# Mutations in a helical minibinder against a Lysobacter barstar-domain protein

The starting design was a three-helix minibinder of 91 residues that could not be placed reliably on its target, a barstar (barnase inhibitor) domain-containing protein from Lysobacter. All structures were predicted, and the binding outcomes were computed from their interfaces rather than measured.

Target sequence: MSALSPTPTDRLGRLLDAIAARKDDGSRFHCLDLRPRAPDRLGEVCALLRLSPRDCALAPAQPQAPDDLRRWLLKPMRGAATQSWLNGALFDEFVARLDALAGAAPRWRRLSRDIHAPLRPALGAVWDAFVADAGDEGAWLILCTWEGAADPFATPA

Starting binder: MSEARKVYKEMKKDFKKAMKEFKKVAEALDDEELYEQVDKELEEELKELEQQVDEVEESGDEEEEEELVEEMREMKKEFIRGMKKIIKALQ

Predicted starting complex, target first:
Amino acid sequence: MSALSPTPTDRLGRLLDAIAARKDDGSRFHCLDLRPRAPDRLGEVCALLRLSPRDCALAPAQPQAPDDLRRWLLKPMRGAATQSWLNGALFDEFVARLDALAGAAPRWRRLSRDIHAPLRPALGAVWDAFVADAGDEGAWLILCTWEGAADPFATPA
Amino acid sequence: MSEARKVYKEMKKDFKKAMKEFKKVAEALDDEELYEQVDKELEEELKELEQQVDEVEESGDEEEEEELVEEMREMKKEFIRGMKKIIKALQ
């Protein structure tokens, strides 16, 4: 039943799982396939996250979205000291594999913070979401989630 | 041999032992590129640390040596702990 060979997206997710395991701070990261050349990317993402597209936007990720995602992956949560070149190495490999699947650096967008609403979809505590879009070559949704009981960015009591 | 050199050699030995186990896991996952990337980064870190050991031995500065030894001790702890977590999560 689970003997199928891993897809390239499964291998990307495996790298993210390794990073989350190393951080060991309750954060989790996911990589999902999106439709290549979807006509309504925002609608697709919002449907997956059970959000209203009227409350969201996919904004161009400026500066570069890989740098923003890198900070998420490497940033300690709630004072955890997980400072390591190792997570940097795993992330560099993740970016290299994604670039290879895309055939070039994909176009990065981020689910909007311009609406000033917390990103709290029905899929649990999703705190950030990125889209890497490579047109005909593919598209991916990368999710940053938190399994802890409290807001990972809240000031501790 | 200086204390810094001794700690460096012991740390390197422990890192290489952990990498042998990681290599087996990466091979079982048909993902040898993951091993190669981590190994490449480890070799670069070890090279930089050895250069710092060389500098401390040349200067003879006892305070700098104590700081470097503590840094390597923390790096060893973080690397071993992190690799164990990664290996466990991937199996």
């Amino acid at each position: 039943m689970s003997a199928l060979s891993p897809t390239p997206t499964d291998r990307l997710g495996r790298l993210l799982d390794a990073i989350a395991a190393r951080k060991d701070d309750g954060s989790r990261f996911h990589c999902l396939d999106l439709r290549p050349r979807a006509p309504d990317r925002l609608g697709e993402v919002c449907a997956l996250l059970r959000l209203s597209p009227r409350d969201c936007a996919l904004a161009p990720a400026q500066p570069q979205a890989p740098d923003d995602l890198r900070r998420w992956l490497l940033k300690p949560m709630r004072g955890a000291a997980t400072q390591s070149w190792l997570n940097g190495a795993l992330f560099d490999e993740f970016v290299a594999r994604l670039d290879a699947l895309a055939g070039a650096a994909p176009r990065w967008r981020r689910l909007s913070r311009d609406i000033h609403a917390p990103l709290r979809p029905a899929l649990g505590a999703v705190w950030d979401a990125f889209v890497a879009d490579a047109g005909d070559e593919g598209a991916w949704l990368i999710l940053c989630t938190w399994e802890g009981a409290a807001d990972p960015f809240a000031t501790p009591a | 041999m200086s204390e810094a050199r001794k700690v460096y050699k012991e740390m390197k030995k422990d890192f290489k032992k952990a990498m042998k186990e990681f290599k087996k896991v990466a091979e079982a996952l048909d993902d040898e590129e993951l091993y190669e990337q981590v190994d490449k980064e480890l070799e670069e870190e070890l090279k930089e640390l050895e250069q710092q050991v060389d500098e401390v031995e040349e200067s003879g500065d006892e305070e700098e040596e104590e700081e470097l030894v503590e840094e390597m001790r923390e790096m060893k702890k973080e690397f071993i702990r992190g690799m164990k977590k990664i290996i466990k999560a991937l199996q």

Each round mutated the parent sequence, meaning the best design up to that point.

## Round 1: Glu41 to glutamine, Met83 to lysine

The binder received glutamine in place of Glu41 (helix 2) and lysine in place of Met83 (helix 3), neither of which had assignable contacts. After these mutations, predicted affinity was lower. The variant also lacked a reliable pose, leaving the loss unexplained.

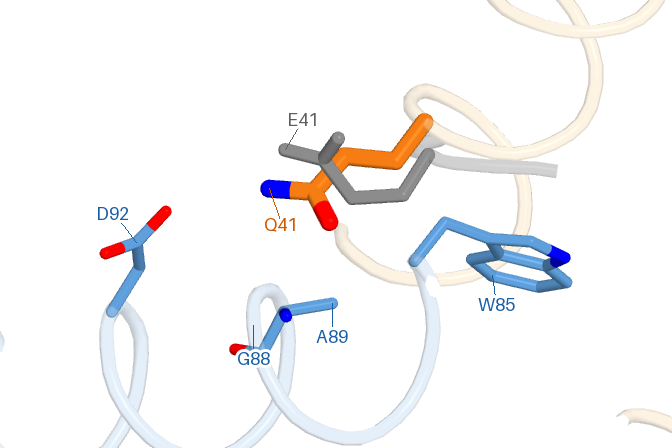
Glutamine (orange) in place of binder Glu41 (gray), with target Trp85, Gly88, Ala89 and Asp92 (blue). The close-ups each come from a single predicted structure, whose polar contacts are dashed; only those that persist from model to model count as bonds in the text.

## Round 2: Ala89 to tryptophan

Tryptophan was put in place of Ala89, a helix 3 residue with undefined contacts. As for this mutation, the binder ended up binding worse in the prediction. No dependable pose emerged to show why.

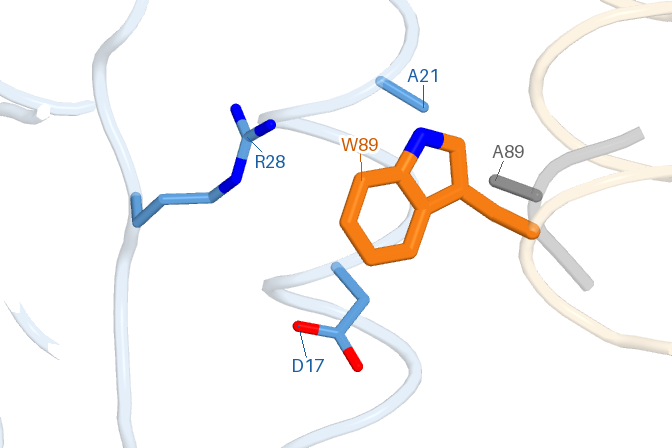
Tryptophan in place of binder Ala89, with target Asp17, Ala21 and Arg28.

## Round 3: Leu29 to glutamate, Ala89 to methionine

This variant had glutamate in place of Leu29 (helix 1) and methionine in place of Ala89, both without known partners. Once the pair was introduced, the modelled interaction weakened. Placement remained too uncertain to suggest a cause.

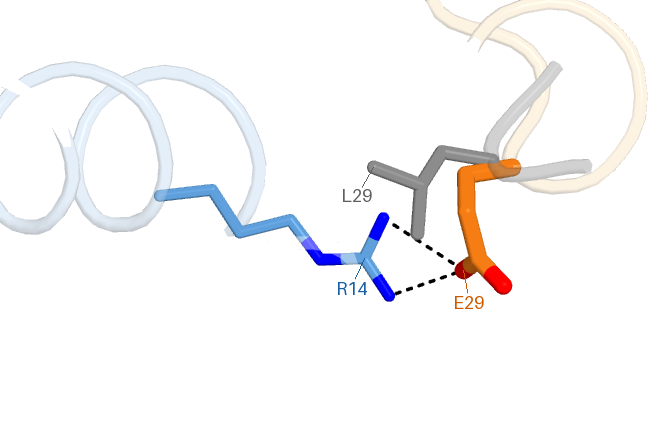
Glutamate in place of binder Leu29, with target Arg14.

## Round 4: Met75 to glutamate

Glutamate went in place of Met75, in helix 3 of the still unplaced starting design. The prediction flagged a possible affinity gain, and the variant became the parent sequence. It adopted a defined pose in which Glu75 grazed target Trp85, too slight a contact to explain the improvement.

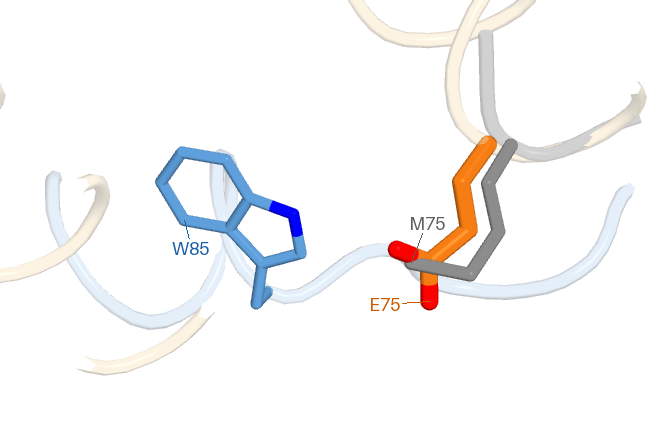
Glutamate in place of binder Met75, with target Trp85.

## Round 5: Glu45 to alanine, Leu90 to tyrosine

Alanine was tried in place of Glu45 (helix 2), which lay against target Trp85, and tyrosine in place of binder Leu90 (helix 3), which rested on target Arg14. The pair greatly weakened predicted affinity. The defined pose was lost, perhaps because the aromatic ring fitted poorly, although neither mutation was isolated.

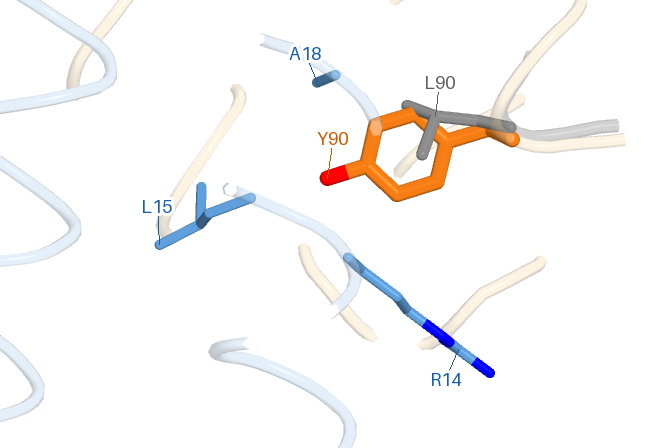
Tyrosine in place of binder Leu90, with target Arg14, Leu15 and Ala18.

## Round 6: Asp30 to alanine

Alanine went in place of Asp30, a loop residue that brushed target Arg11. After this mutation, computed affinity was about the same, and the parent sequence stood. The Ala30 backbone hydrogen-bonded to Arg11 and binder Lys85 met target Ala21, without evident net benefit.

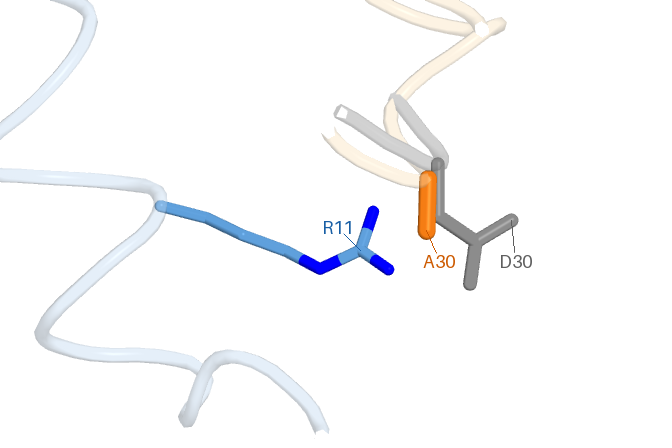
Alanine in place of binder Asp30, with target Arg11.

## Round 7: Glu33 to arginine, Gly82 to asparagine

The binder received arginine in place of Glu33 (helix 2), which sat near the similarly charged target Glu93, and asparagine in place of Gly82 (helix 3), which scarcely reached target Arg22. With this pair, it ended up binding far better in the prediction, and both were carried forward.

Arg33 formed a salt bridge with Glu93, despite lying near the target's positive Arg97. Asn82 packed against target Arg22 and Leu86 and hydrogen-bonded to target Gln83. Elsewhere, binder Leu29 left target Arg14, shifting its backbone hydrogen bond to target Arg11, while binder Asp31 lost its salt bridge with Arg14 and approached Glu93. Turning repulsion into attraction and filling the space beside glycine may both have helped, but their contributions were not separated.

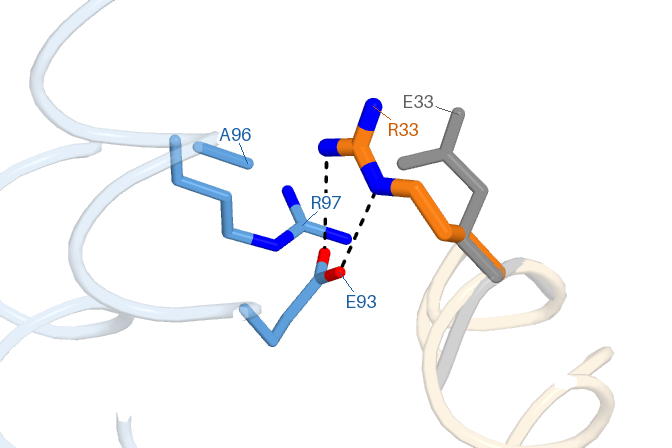
Arginine in place of binder Glu33, with target Glu93, Ala96 and Arg97 and the old binder overlaid on the new pose.

## Round 8: Val38 to phenylalanine, Lys85 to tryptophan

Phenylalanine was put in place of Val38 (helix 2), which contacted target Trp85 and Leu86, and tryptophan in place of Lys85 (helix 3), which touched target Ala21 and formed a salt bridge with target Asp24. Once these were introduced, the predicted interaction weakened.

Phe38 additionally reached target Ala89 and Leu90, and the new tryptophan lay on target Ala21 and Arg22. However, the salt bridge disappeared and binder Phe79 left target Leu86, suggesting that the added bulk cost more than it supplied.

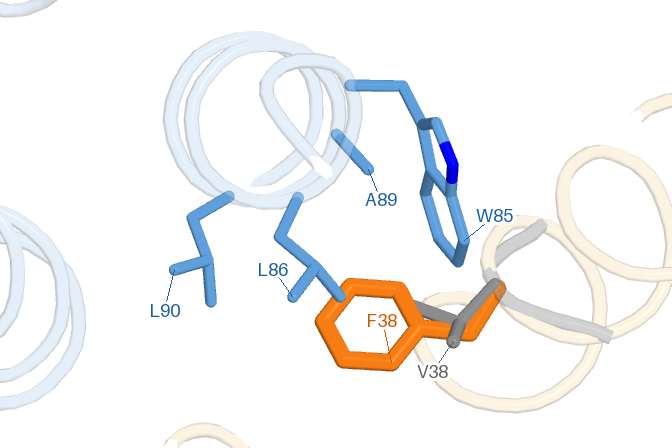
Phenylalanine in place of binder Val38, with target Trp85, Leu86, Ala89 and Leu90.

## Round 9: Leu90 to phenylalanine

Phenylalanine went in place of binder Leu90, which nestled against target Arg14, Leu15 and Ala18 and made a backbone hydrogen bond to Arg14. The prediction flagged a possible large affinity loss. As with tyrosine, no reliable pose remained, suggesting that this site accommodated leucine better than a rigid ring.

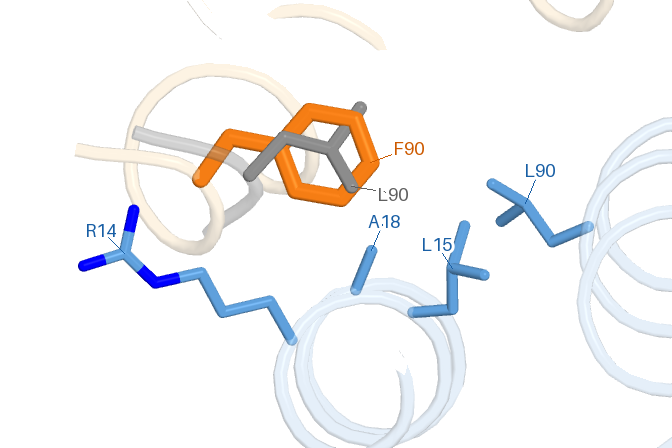
Phenylalanine in place of binder Leu90, with target Arg14, Leu15, Ala18 and Leu90.

## Round 10: Glu75 to asparagine, Met83 to proline

This variant had asparagine in place of Glu75, by then hydrogen-bonded to target Gln83, and proline in place of Met83, which skimmed target Leu86. The pair sharply reduced computed affinity. The binder could no longer be placed with confidence, plausibly because proline disrupted helix 3, though losing Glu75 may also have mattered.

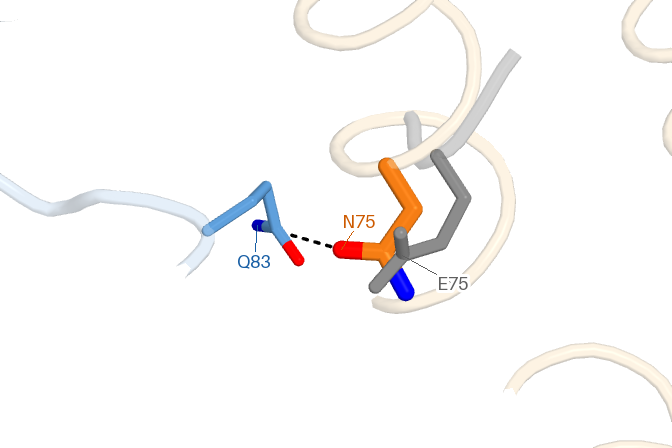
Asparagine in place of binder Glu75, with target Gln83.

## Round 11: Ala89 to isoleucine

Isoleucine was tried in place of binder Ala89, which sat against target Asp17 and Ala18. After this mutation, predicted affinity was lower. Ile89 also reached target Arg14, but binder Glu78, Lys85 and Ile86 lost contacts with target Thr82, Asp24 and Ala18, respectively. The larger side chain may have kept helix 3 from seating closely.

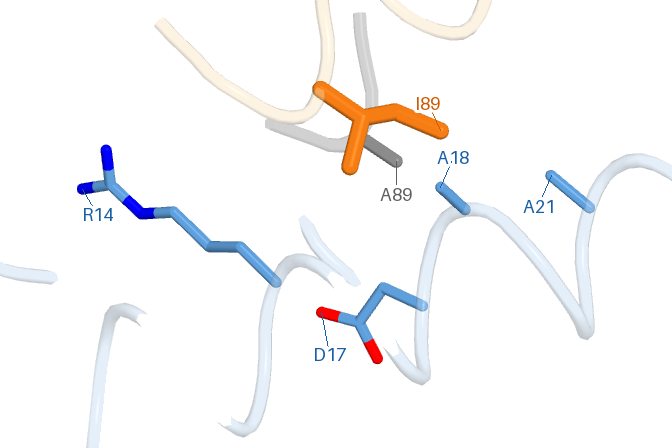
Isoleucine in place of binder Ala89, with target Arg14, Asp17, Ala18 and Ala21.

## Round 12: Leu29 to threonine

Threonine went in place of Leu29, whose backbone hydrogen-bonded to target Arg11. As for this mutation, the binder ended up binding better in the model, and the variant became the parent sequence.

Thr29 kept that bond. Binder Asp31 moved away from target Glu93, possibly easing repulsion. Because binder Asp30 and Gln37 also lost contacts with target Arg97 and Ala89, respectively, the explanation remained uncertain.

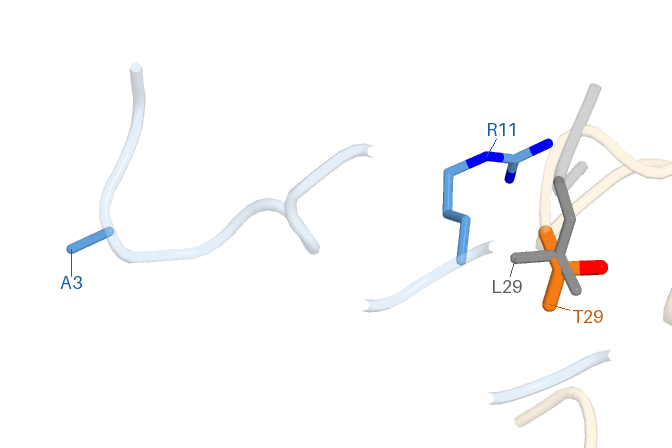
Threonine in place of binder Leu29, with target Ala3 and Arg11.

## Round 13: Leu42 to isoleucine

Isoleucine was put in place of Leu42 (helix 2), which leaned on target Trp85. Once it was introduced, the modelled interaction weakened. Ile42 still touched Trp85, but binder Phe79 no longer did, and binder Asp30 and Asp31 lost their bonds to target Arg11. Branching closer to the backbone may have disturbed the surrounding packing.

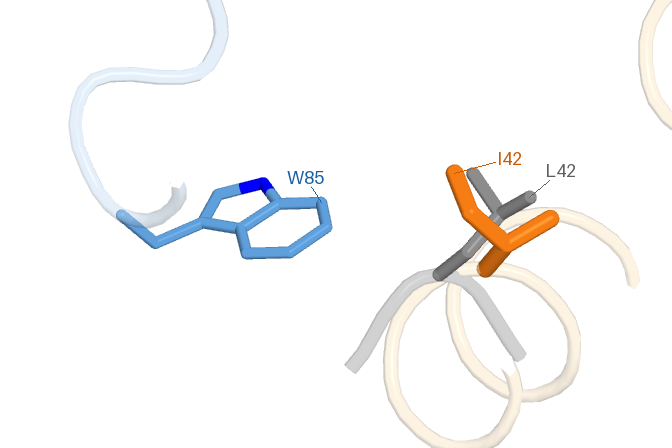
Isoleucine in place of binder Leu42, with target Trp85.

## Round 14: Glu45 to histidine, Ala89 to isoleucine

The binder received histidine in place of Glu45, then at the fringe of target Trp85, and isoleucine in place of Ala89, still against target Asp17 and Ala18. The prediction flagged a possible affinity loss.

His45 remained peripheral and Ile89 again reached target Arg14, while binder Leu34 and Val38 lost packing against target Ala89 and Trp85, respectively. Given round 11, isoleucine probably contributed.

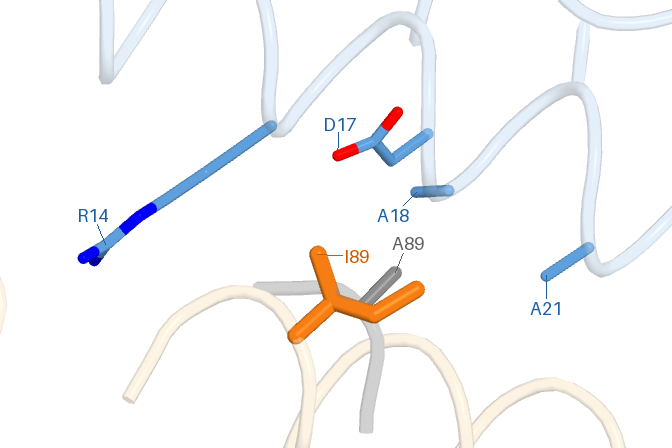
Isoleucine in place of binder Ala89, shown with target Arg14, Asp17, Ala18 and Ala21.

## Round 15: Glu41 to isoleucine, Ile86 to methionine

Isoleucine went in place of Glu41, which lay on target Trp85, and methionine in place of Ile86 (helix 3), which contacted target Ala18, Leu86 and Leu90. The pair greatly weakened predicted affinity. Both positions kept their partners, and although binder Asn82 lost its packing against target Leu86, the contacts did not explain so large a drop.

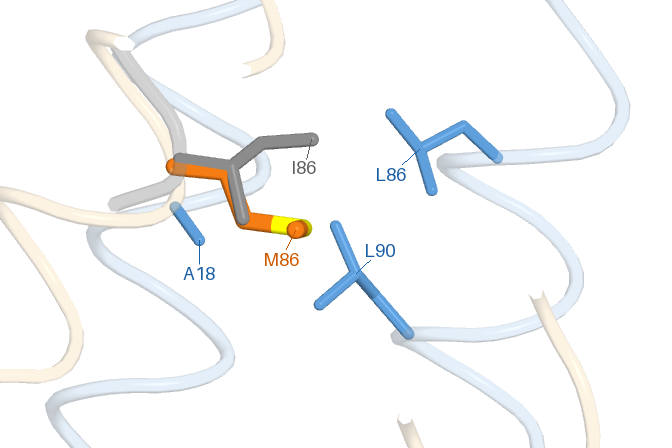
Methionine in place of binder Ile86, with target Ala18, Leu86 and Leu90.

## The resulting design and the target's preferences

The best design came from round 12 and carried Thr29, Arg33, Glu75 and Asn82. It had a confidently modelled interface and was predicted to bind far better than the starting design.

Final binder: MSEARKVYKEMKKDFKKAMKEFKKVAEATDDERLYEQVDKELEEELKELEQQVDEVEESGDEEEEEELVEEMREEKKEFIRNMKKIIKALQ

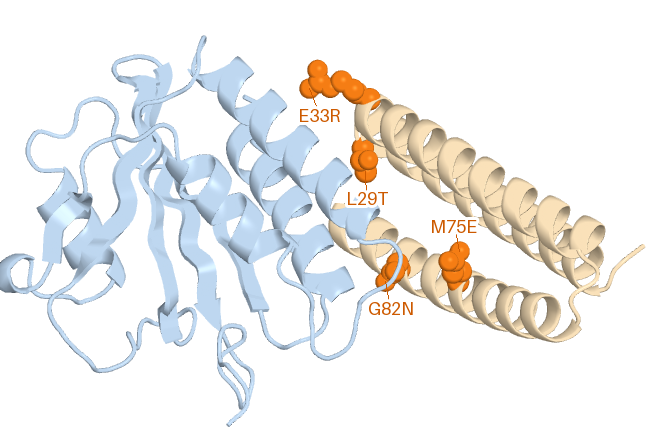
The final complex, with the target pale blue, the binder pale orange and side chains differing from the start as orange spheres.

The predictions favored a hydrophobic binder face of Leu34, Val38, Leu42, Phe79 and Ile86 over target Trp85, Leu86, Ala89 and Leu90, with binder Glu41 flanking the tryptophan. Around it they favored complementary charges: binder Arg33 opposite target Glu93, binder Lys85 opposite target Asp24, and binder Asp31 opposite target Arg11 and Arg97. Polar residues suited binder positions 75 and 82, near target Gln83, and threonine suited position 29, whose backbone engaged target Arg11. Several of these roles rested on modelled contacts or paired mutations alone.

At the end of helix 3, the predictions favored a small alanine at binder position 89 and leucine at 90. They disfavored larger residues at 89, aromatic rings at 90 and isoleucine at 42. Paired mutations also argued against proline within helix 3, aromatic bulk at 38 and 85, and isoleucine at 41 combined with methionine at 86.